Tuning an antibody Fv against an Actinomycetes carbonic anhydrase

The target is carbonic anhydrase from Actinomycetes: MPSIDRLLDEAAAGAPNAAPVAADPRFDPALATAVVTCMDARIDVFALLGLRIGDAHVLRNAGGVITQDTLRGLVISQRLMGTRTIVVVHHTGCGMTNRTEDVFREEVRRDTGMRPQWAGEFMARDREVEELRQCFRRLRAEPLLPHGDDVRGYLYDMEACELVRVRPE

The starting Fv, with residues marked HC (heavy chain) or LC (light chain) and numbered sequentially along each: VH: EVQLVESGGGLVQPGGSLRLSCAASEFTFSDYEMSWVRQAPGKGLEWVSVIDKDTLFSYADSVKGRFTISRDSSKNTLYLQMNSLRAEDTAVYYCARAGDTEAFDYWGQGTLVTVSS VL: DIQMTQPPSPLFASVGDRVTITCRASQSVSNYLAWYQQKPGKAPKLLIYKASTLQSGVPSRFSGSGSETEFTLTISSLQPDDFATYYCQQYFISRATFGQGTKVEIK

Computed backbone of the complex, before any changes:
Amino acid sequence: MPSIDRLLDEAAAGAPNAAPVAADPRFDPALATAVVTCMDARIDVFALLGLRIGDAHVLRNAGGVITQDTLRGLVISQRLMGTRTIVVVHHTGCGMTNRTEDVFREEVRRDTGMRPQWAGEFMARDREVEELRQCFRRLRAEPLLPHGDDVRGYLYDMEACELVRVRPE
Amino acid sequence: EVQLVESGGGLVQPGGSLRLSCAASEFTFSDYEMSWVRQAPGKGLEWVSVIDKDTLFSYADSVKGRFTISRDSSKNTLYLQMNSLRAEDTAVYYCARAGDTEAFDYWGQGTLVTVSS
Amino acid sequence: DIQMTQPPSPLFASVGDRVTITCRASQSVSNYLAWYQQKPGKAPKLLIYKASTLQSGVPSRFSGSGSETEFTLTISSLQPDDFATYYCQQYFISRATFGQGTKVEIK
């Protein structure tokens, strides 16, 4: 298995060919779409959704949830880059379901002596559909989004390799 | 007028295979979510499978691994490939479209599949 | 999967009766709930979608209500044409599921 250091050395030496960007690249995503999903390394977002380079903004975080940073990114995406549709993709077997946020913050406090001040939540186990509903509600309730009601939700079943649509409210 | 016509049903032995077809007129399949729904004799409706675009598809647990949904846009036809058939697969199979209502607003008249030795 | 539960069949009624059929979901389906009518030997027919919206061409004696987990189909004055089996179905997730059906039979 290659190490990250080897890959970075090869990139710095100019060896890898990146896919060419068109001579006049557009800032605006071709599908007018932003995708929010989990950072889980097993998810290839482009392959999963059939996306080509330039089709959509892709925002990833722990759990694919709507944080303040996610909202800022989506506001920029819609107001400055012409996107309208938001696609939220969650998945089964997410590592964000194995404890609560309070438990996690206490673990960090015990180890470091410092209590985390971030806003965040772990997901409820076996509540993946309900977690998507919470994302829909947060997006719909955000007055800074021009198109917070144009949302698509999906649950990716990792074992079955099956993308299940969840309708927004 | 939207029309859906199923075909390909018949009598087959357990372990056998069949391919069902659903021909559509008056609309383009690729614009709509399409499902197969079955009904065993004297029983209720059971959803079997869905396809929406060529990348979103799901199956009921009772058929997963044995049935494959697909479509051919050039023929405007929906398919259900059924393998390793069992007696409990005996049913009338309907194709159904989820239109602007997002519910199943159009149904075919169904095709009977009988799995018996 | 989301389980849909309807009352036991059959439900006996007379022409002119107000008929109420309930449907319960094992978890919230918001208002993504449809009602279908089916007569013997025929394909199902969509009556109601989005819990309460009447499909085009369906008589106004049919109505739907409810949200989240509890839903009701009402026939305000039962007609001879209404003796049939009625199914609820959630389409909140793409893995759709149907209730077991409630058959309305003549008393």

All structures and binding changes described here are computed predictions, not experimental observations.

1. Problem: Which way do LC S30Y, F92W and I93M shift affinity for the target? Solution: Downward; predicted affinity drops sharply. In the parent sequence, LC Phe92 and Ile93 cover the target's Val129 and Val166, while LC Ser30 only grazes the surface. The variant cannot be placed reliably, so crowding by bulkier side chains is only a guess.

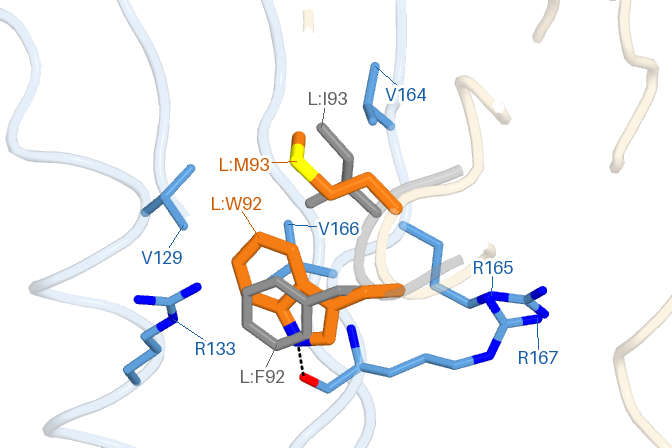
LC F92W and I93M near target Val129, Arg133 and Val166, with old side chains gray, new ones orange and target residues blue. In every panel, a dashed line is a polar contact in that particular model; a bond that most other predictions lack is treated as absent in the text.

2. Problem: Is binding diminished in the variant with HC F57I and LC Y32F? Solution: No; it is predicted to be enhanced. Losing its hydroxyl, the LC ring gives up a hydrogen bond to the backbone of target Pro168, but still lies against Arg167 and Pro168 and now reaches Glu169. HC position 57 skims target Glu162 before and after. Broader ring contact may explain the gain, though neither replacement is tested alone. Both enter the parent sequence.

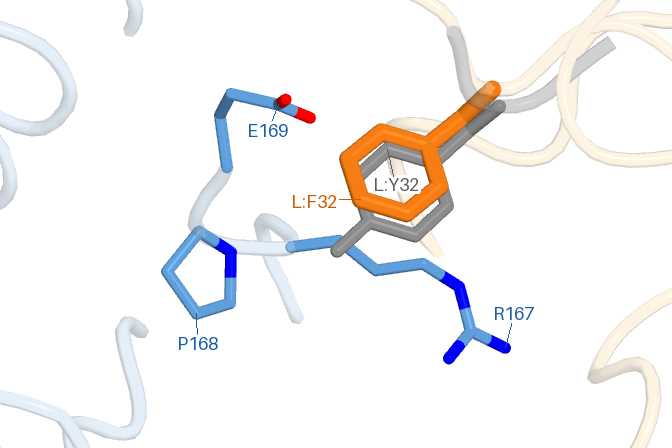
LC Y32F beside target Arg167, Pro168 and Glu169.

3. Problem: Would a variant with HC D52E and LC I93T outcompete the parent sequence for the target? Solution: No, it is expected to lose. The longer HC Glu52 keeps the salt bridge to target Arg165 and presses against it, while LC Thr93 contacts Val164 instead of Val166. HC Ser58 also loses its hold on target Glu162, perhaps because the longer acid nudges their shared loop.

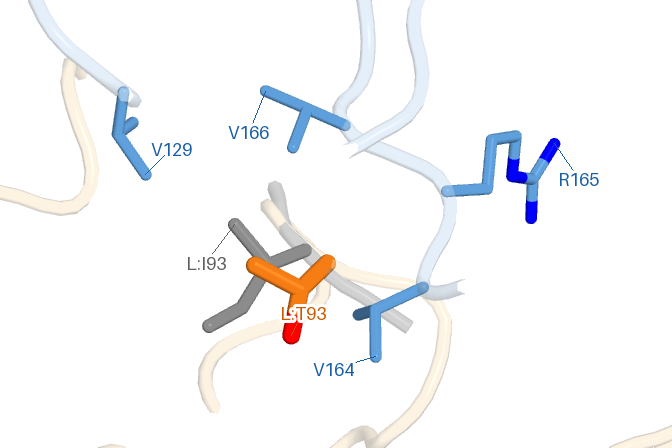
LC I93T among target Val129, Val164, Arg165 and Val166.

4. Problem: In which direction do HC D52E and LC F92L move affinity? Solution: Downward; modelled affinity falls. LC Leu92 retains the phenylalanine's contacts, and HC Glu52 still pairs with target Arg165. However, HC Ser58 again lets go of Glu162, and LC Phe32 leaves Glu169. Shared with the previous trial, HC D52E is the likelier cause.

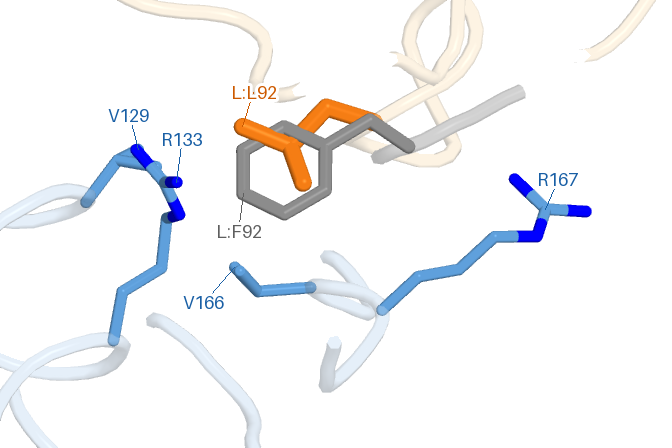
LC F92L with target Val129, Arg133, Val166 and Arg167.

5. Problem: Do HC A103G and LC S94N diminish binding? Solution: Yes, predicted binding is greatly diminished, and no dependable complex emerges. LC Ser94 normally hydrogen-bonds to the backbone of target Arg165, a close fit that may not admit asparagine. HC Ala103 has no lasting target contact, though glycine could loosen its loop.

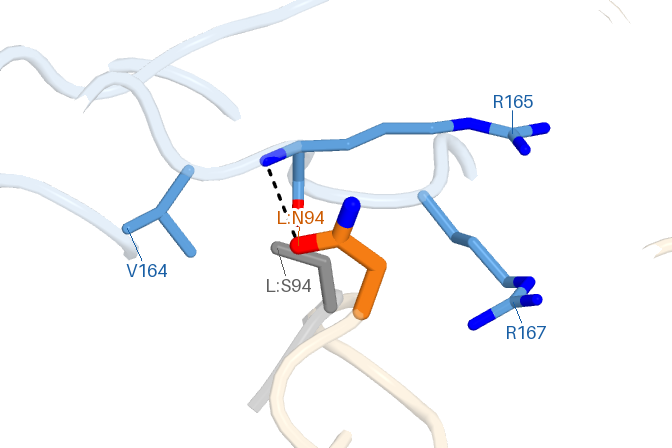
LC S94N near target Val164, Arg165 and Arg167.

6. Problem: Would the variant carrying HC D52Y and L56Y outcompete the parent sequence? Solution: No, it is predicted to lose badly. Tyrosine cannot replace the charge that HC Asp52 offers target Arg165, and may be too large where HC Leu56 rests on Tyr154 and Leu163. These are inferences from the old contacts, since the variant's placement is uncertain.

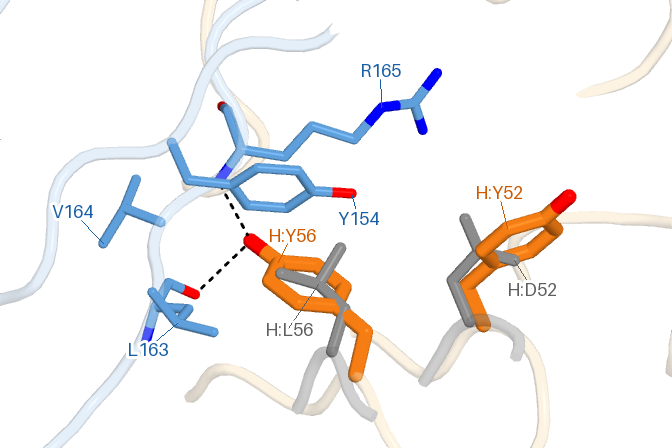
HC D52Y and L56Y with target Tyr154, Leu163 and Arg165.

7. Problem: How does affinity shift with LC S28E, S30R and Y91E? Solution: Steeply downward in the prediction, with no convincing bound arrangement. In the parent sequence, LC Ser28 hydrogen-bonds to target Arg133 and LC Tyr91 lies against Arg167. Removing that ring could be costly, as could introducing a positive LC Arg30 near target Arg133.

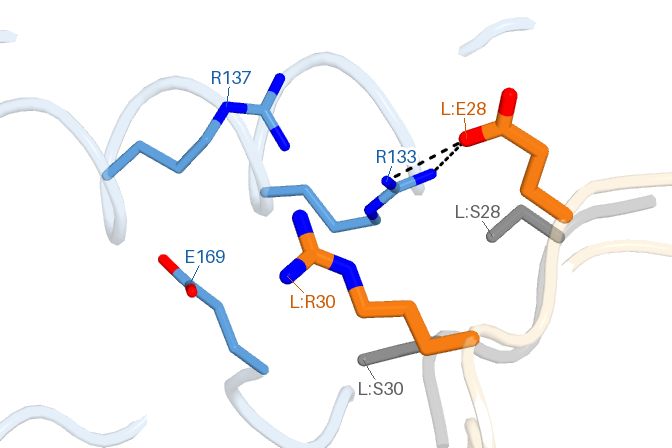
LC S28E and S30R near target Arg133, Arg137 and Glu169.

8. Problem: Is binding weakened by HC E102G with LC S94Q and R95S? Solution: Yes, modelled binding is far weaker. The replacements remove the charges that link HC Glu102 to target Arg167 and LC Arg95 to target Glu162, and enlarge LC Ser94. Lost charge pairing is a reasonable explanation, although the new contacts cannot be established.

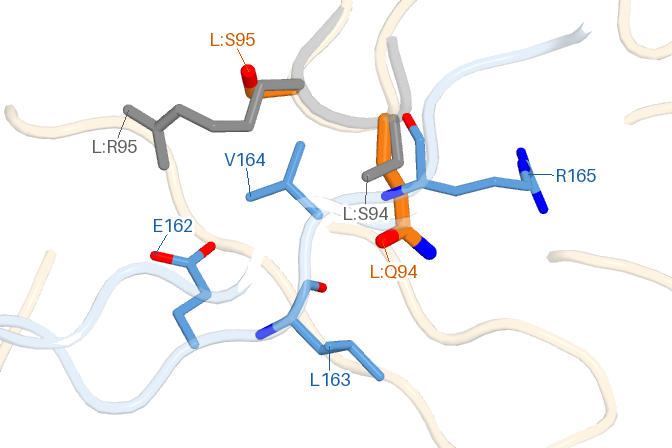
LC S94Q and R95S, laid onto the parent sequence's pose, beside target Glu162 through Arg165.

9. Problem: Would LC F92V with S94Q beat the parent sequence to the target? Solution: No, the pair is expected to fall behind. Main-chain pairing with target Arg165 and Arg167 survives, but LC Val92 packs only against Val129, and LC Gln94 lacks serine's additional bond to the Arg165 backbone. Nearby, LC Ser28 releases Arg133 and LC Glu68 approaches the like-charged Glu130. Valine may be too short for this patch.

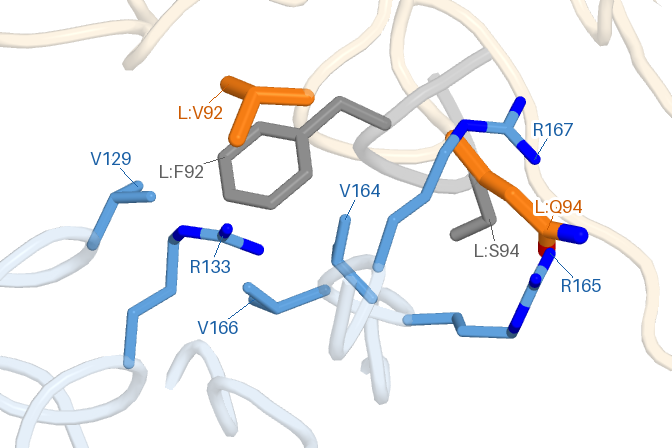
LC F92V and S94Q with target Val129, Arg133, Arg165 and Arg167.

10. Problem: Which way does affinity go with HC S58T and LC F32Y? Solution: Downward, by a large predicted margin. HC Thr58 trades contact with target Glu162 for a hydrogen bond to the Leu163 backbone. LC Tyr32 regains its bond to the Pro168 backbone but no longer packs against Pro168 or Glu169. As in trial 2, ring contact seems worth more than the hydroxyl, though threonine may share the blame.

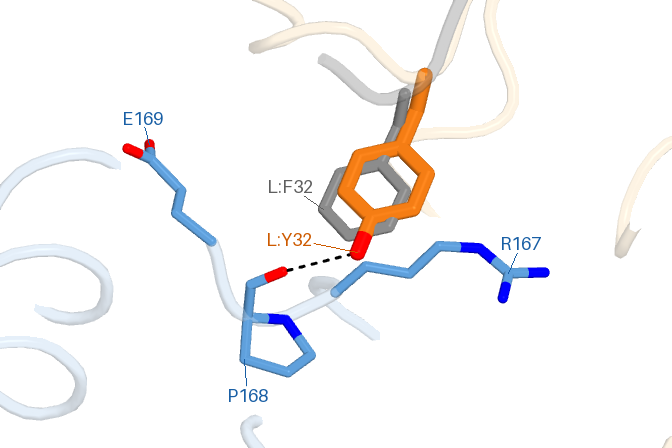
LC F32Y beside target Arg167, Pro168 and Glu169.

11. Problem: Is binding diminished with HC S58T and LC F92Y? Solution: Yes, severely, according to the prediction. HC Thr58 now only brushes target Glu162 and Leu163, and LC Tyr92 no longer rests on Arg133. A new salt bridge from LC Arg95 to target Asp157 apparently cannot compensate. HC S58T is a recurring suspect, but is not isolated.

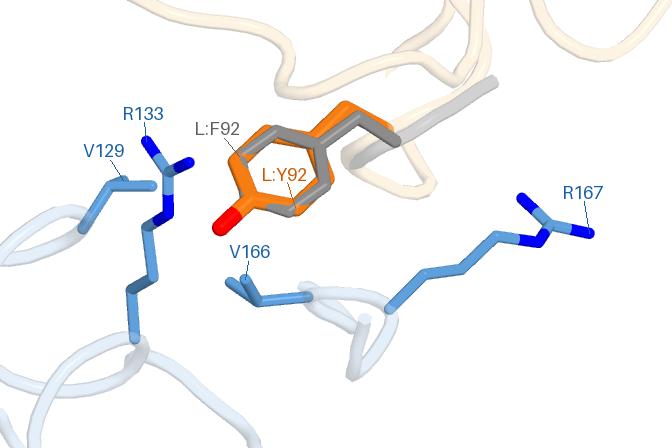
LC F92Y among target Val129, Arg133, Val166 and Arg167.

12. Problem: Would a variant with HC I57H and S58Y outcompete the parent sequence? Solution: No, it is expected to lose heavily, and its position on the target is unresolved. HC Ile57 has little target contact to lose, whereas HC Ser58 sits against target Glu162 and hydrogen-bonds to it. A tyrosine ring may not fit there.

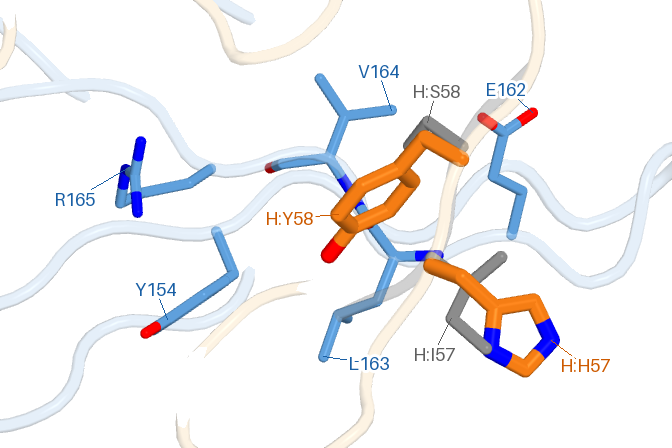
HC I57H and S58Y, overlaid on the parent sequence's pose, near target Tyr154, Glu162 and Leu163.

13. Problem: Where do HC D52E, LC F32Y and LC S94L take affinity? Solution: Far downward in the computation, leaving no trustworthy complex. The first two replacements have already appeared in losing variants. Leucine also removes the LC Ser94 hydroxyl and adds bulk beside target Arg165, so several penalties may accumulate.

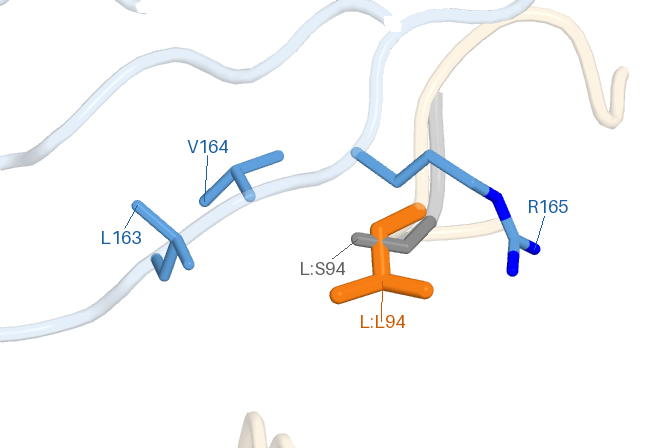
LC S94L, superimposed on the parent sequence's pose, with target Leu163, Val164 and Arg165.

14. Problem: Does binding suffer with LC S28T and Y91F? Solution: Yes, predicted binding suffers greatly. LC Thr28 loses the hydrogen bond to target Arg133, while LC Phe91 preserves the contacts with Arg167. Elsewhere, HC Asp54 gains a salt bridge to target Arg152, and HC Ser58 stops packing against Glu162. These modest changes do not explain so large a drop.

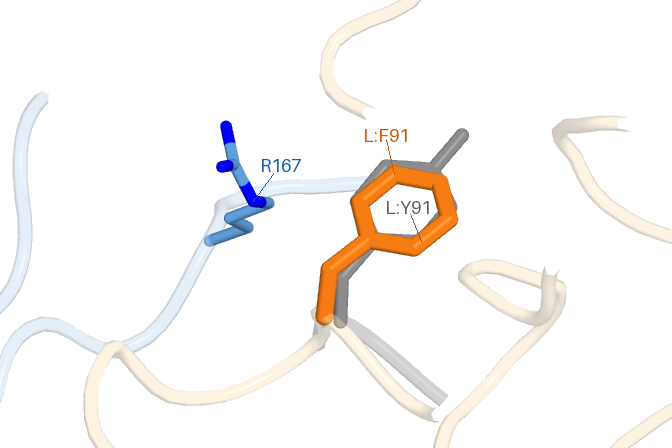
LC Y91F next to target Arg167.

15. Problem: Would a variant with LC S30G, N31S and F92L outcompete the parent sequence? Solution: Yes, it is predicted to. LC positions 30 and 31 have marginal contact at most, before or after. LC Leu92 stops packing against target Arg167 but keeps their main-chain bond and still covers Val129, Arg133 and Val166. LC Ile93 gains Val129, HC Lys64 gains Ala160, and HC Ser58 switches from Glu162 to the Leu163 backbone. The smaller side chains may let the Fv settle better, and all three join the parent sequence.

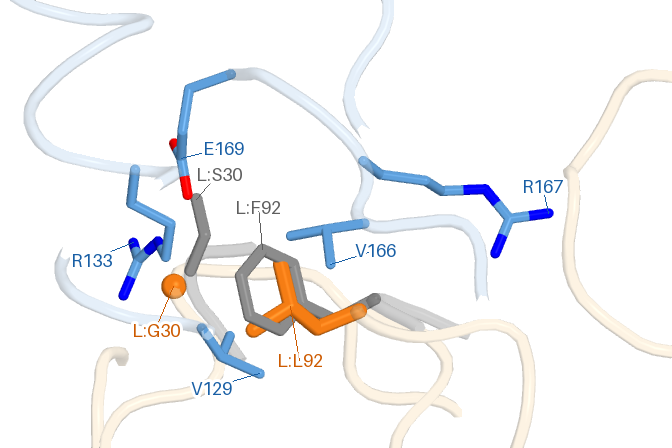
LC F92L and S30G with target Val129, Arg133, Val166, Arg167 and Glu169.

16. Problem: In which direction do LC S28D and V29A shift affinity? Solution: Downward; affinity is expected to drop. LC Asp28 forms a salt bridge with target Arg133, but LC Glu68 loses its own, and the new acid sits near target Glu130. The exchange may therefore add little except repulsion. LC Ala29, like the valine, hardly meets the target.

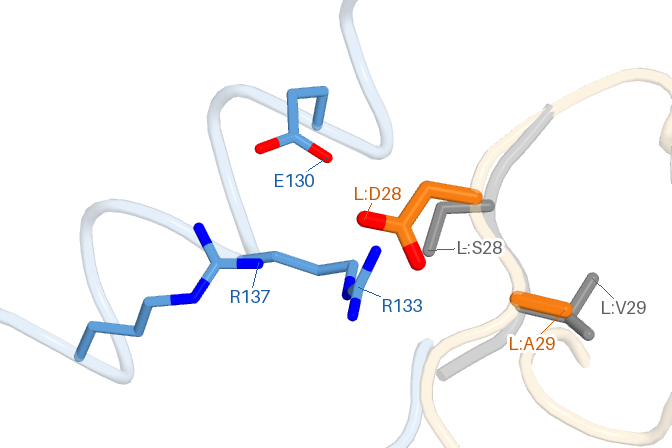
LC S28D and V29A near target Glu130, Arg133 and Arg137.

17. Problem: Is binding diminished by HC T55V and LC I93T? Solution: No; modelled binding is enhanced, and both are kept. HC Val55 grazes target Leu163, where threonine had no steady contact. LC Thr93 holds Val129 but leaves Val166, and HC Ser58 loses its bond to Leu163. The contacts do not account for the gain, but comparison with trial 3 suggests that LC I93T must be judged in context.

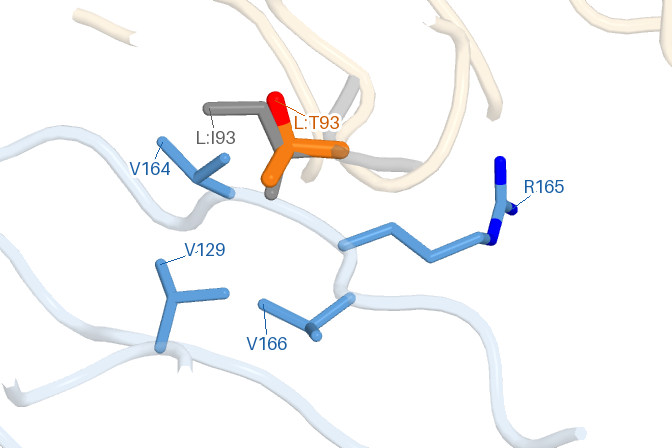
LC I93T beside target Val129, Val164, Arg165 and Val166.

The best design comes from trial 17 and carries HC T55V and F57I with LC S30G, N31S, Y32F, F92L and I93T. It is predicted to bind far better than the starting Fv, through a confidently modelled interface.

Its sequence is: VH: EVQLVESGGGLVQPGGSLRLSCAASEFTFSDYEMSWVRQAPGKGLEWVSVIDKDVLISYADSVKGRFTISRDSSKNTLYLQMNSLRAEDTAVYYCARAGDTEAFDYWGQGTLVTVSS VL: DIQMTQPPSPLFASVGDRVTITCRASQSVGSFLAWYQQKPGKAPKLLIYKASTLQSGVPSRFSGSGSETEFTLTISSLQPDDFATYYCQQYLTSRATFGQGTKVEIK

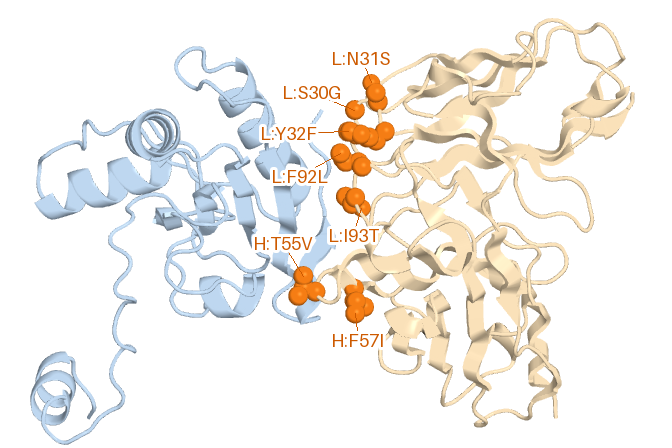
The whole final complex, with the target pale blue, the binder pale orange and side chains that differ from the start as orange spheres.

The predictions favor a binder that matches the charges and backbone of the target's C-terminal stretch. The acids HC Glu33, Asp52 and Glu102 meet target Arg165 and Arg167, while HC Lys64 and LC Arg95 meet target Glu162. LC positions 91, 92 and 94 hydrogen-bond through their main chain to those arginines, and LC Ser28 and Glu68 hold target Arg133.

Around this polar core, the favored side chains are leucine or phenylalanine at LC 92 for target Val129 and Val166, phenylalanine at LC 32 for the target's last residues, and leucine at HC 56 for target Tyr154 and Leu163. LC 93 accepts isoleucine or threonine.

The predictions discourage removing the paired charges, enlarging HC Asp52, HC Ser58 or LC Ser94, replacing LC Ser28 or Tyr91, and bringing an acid near target Glu130. Because every trial combines replacements, each of these preferences remains an inference.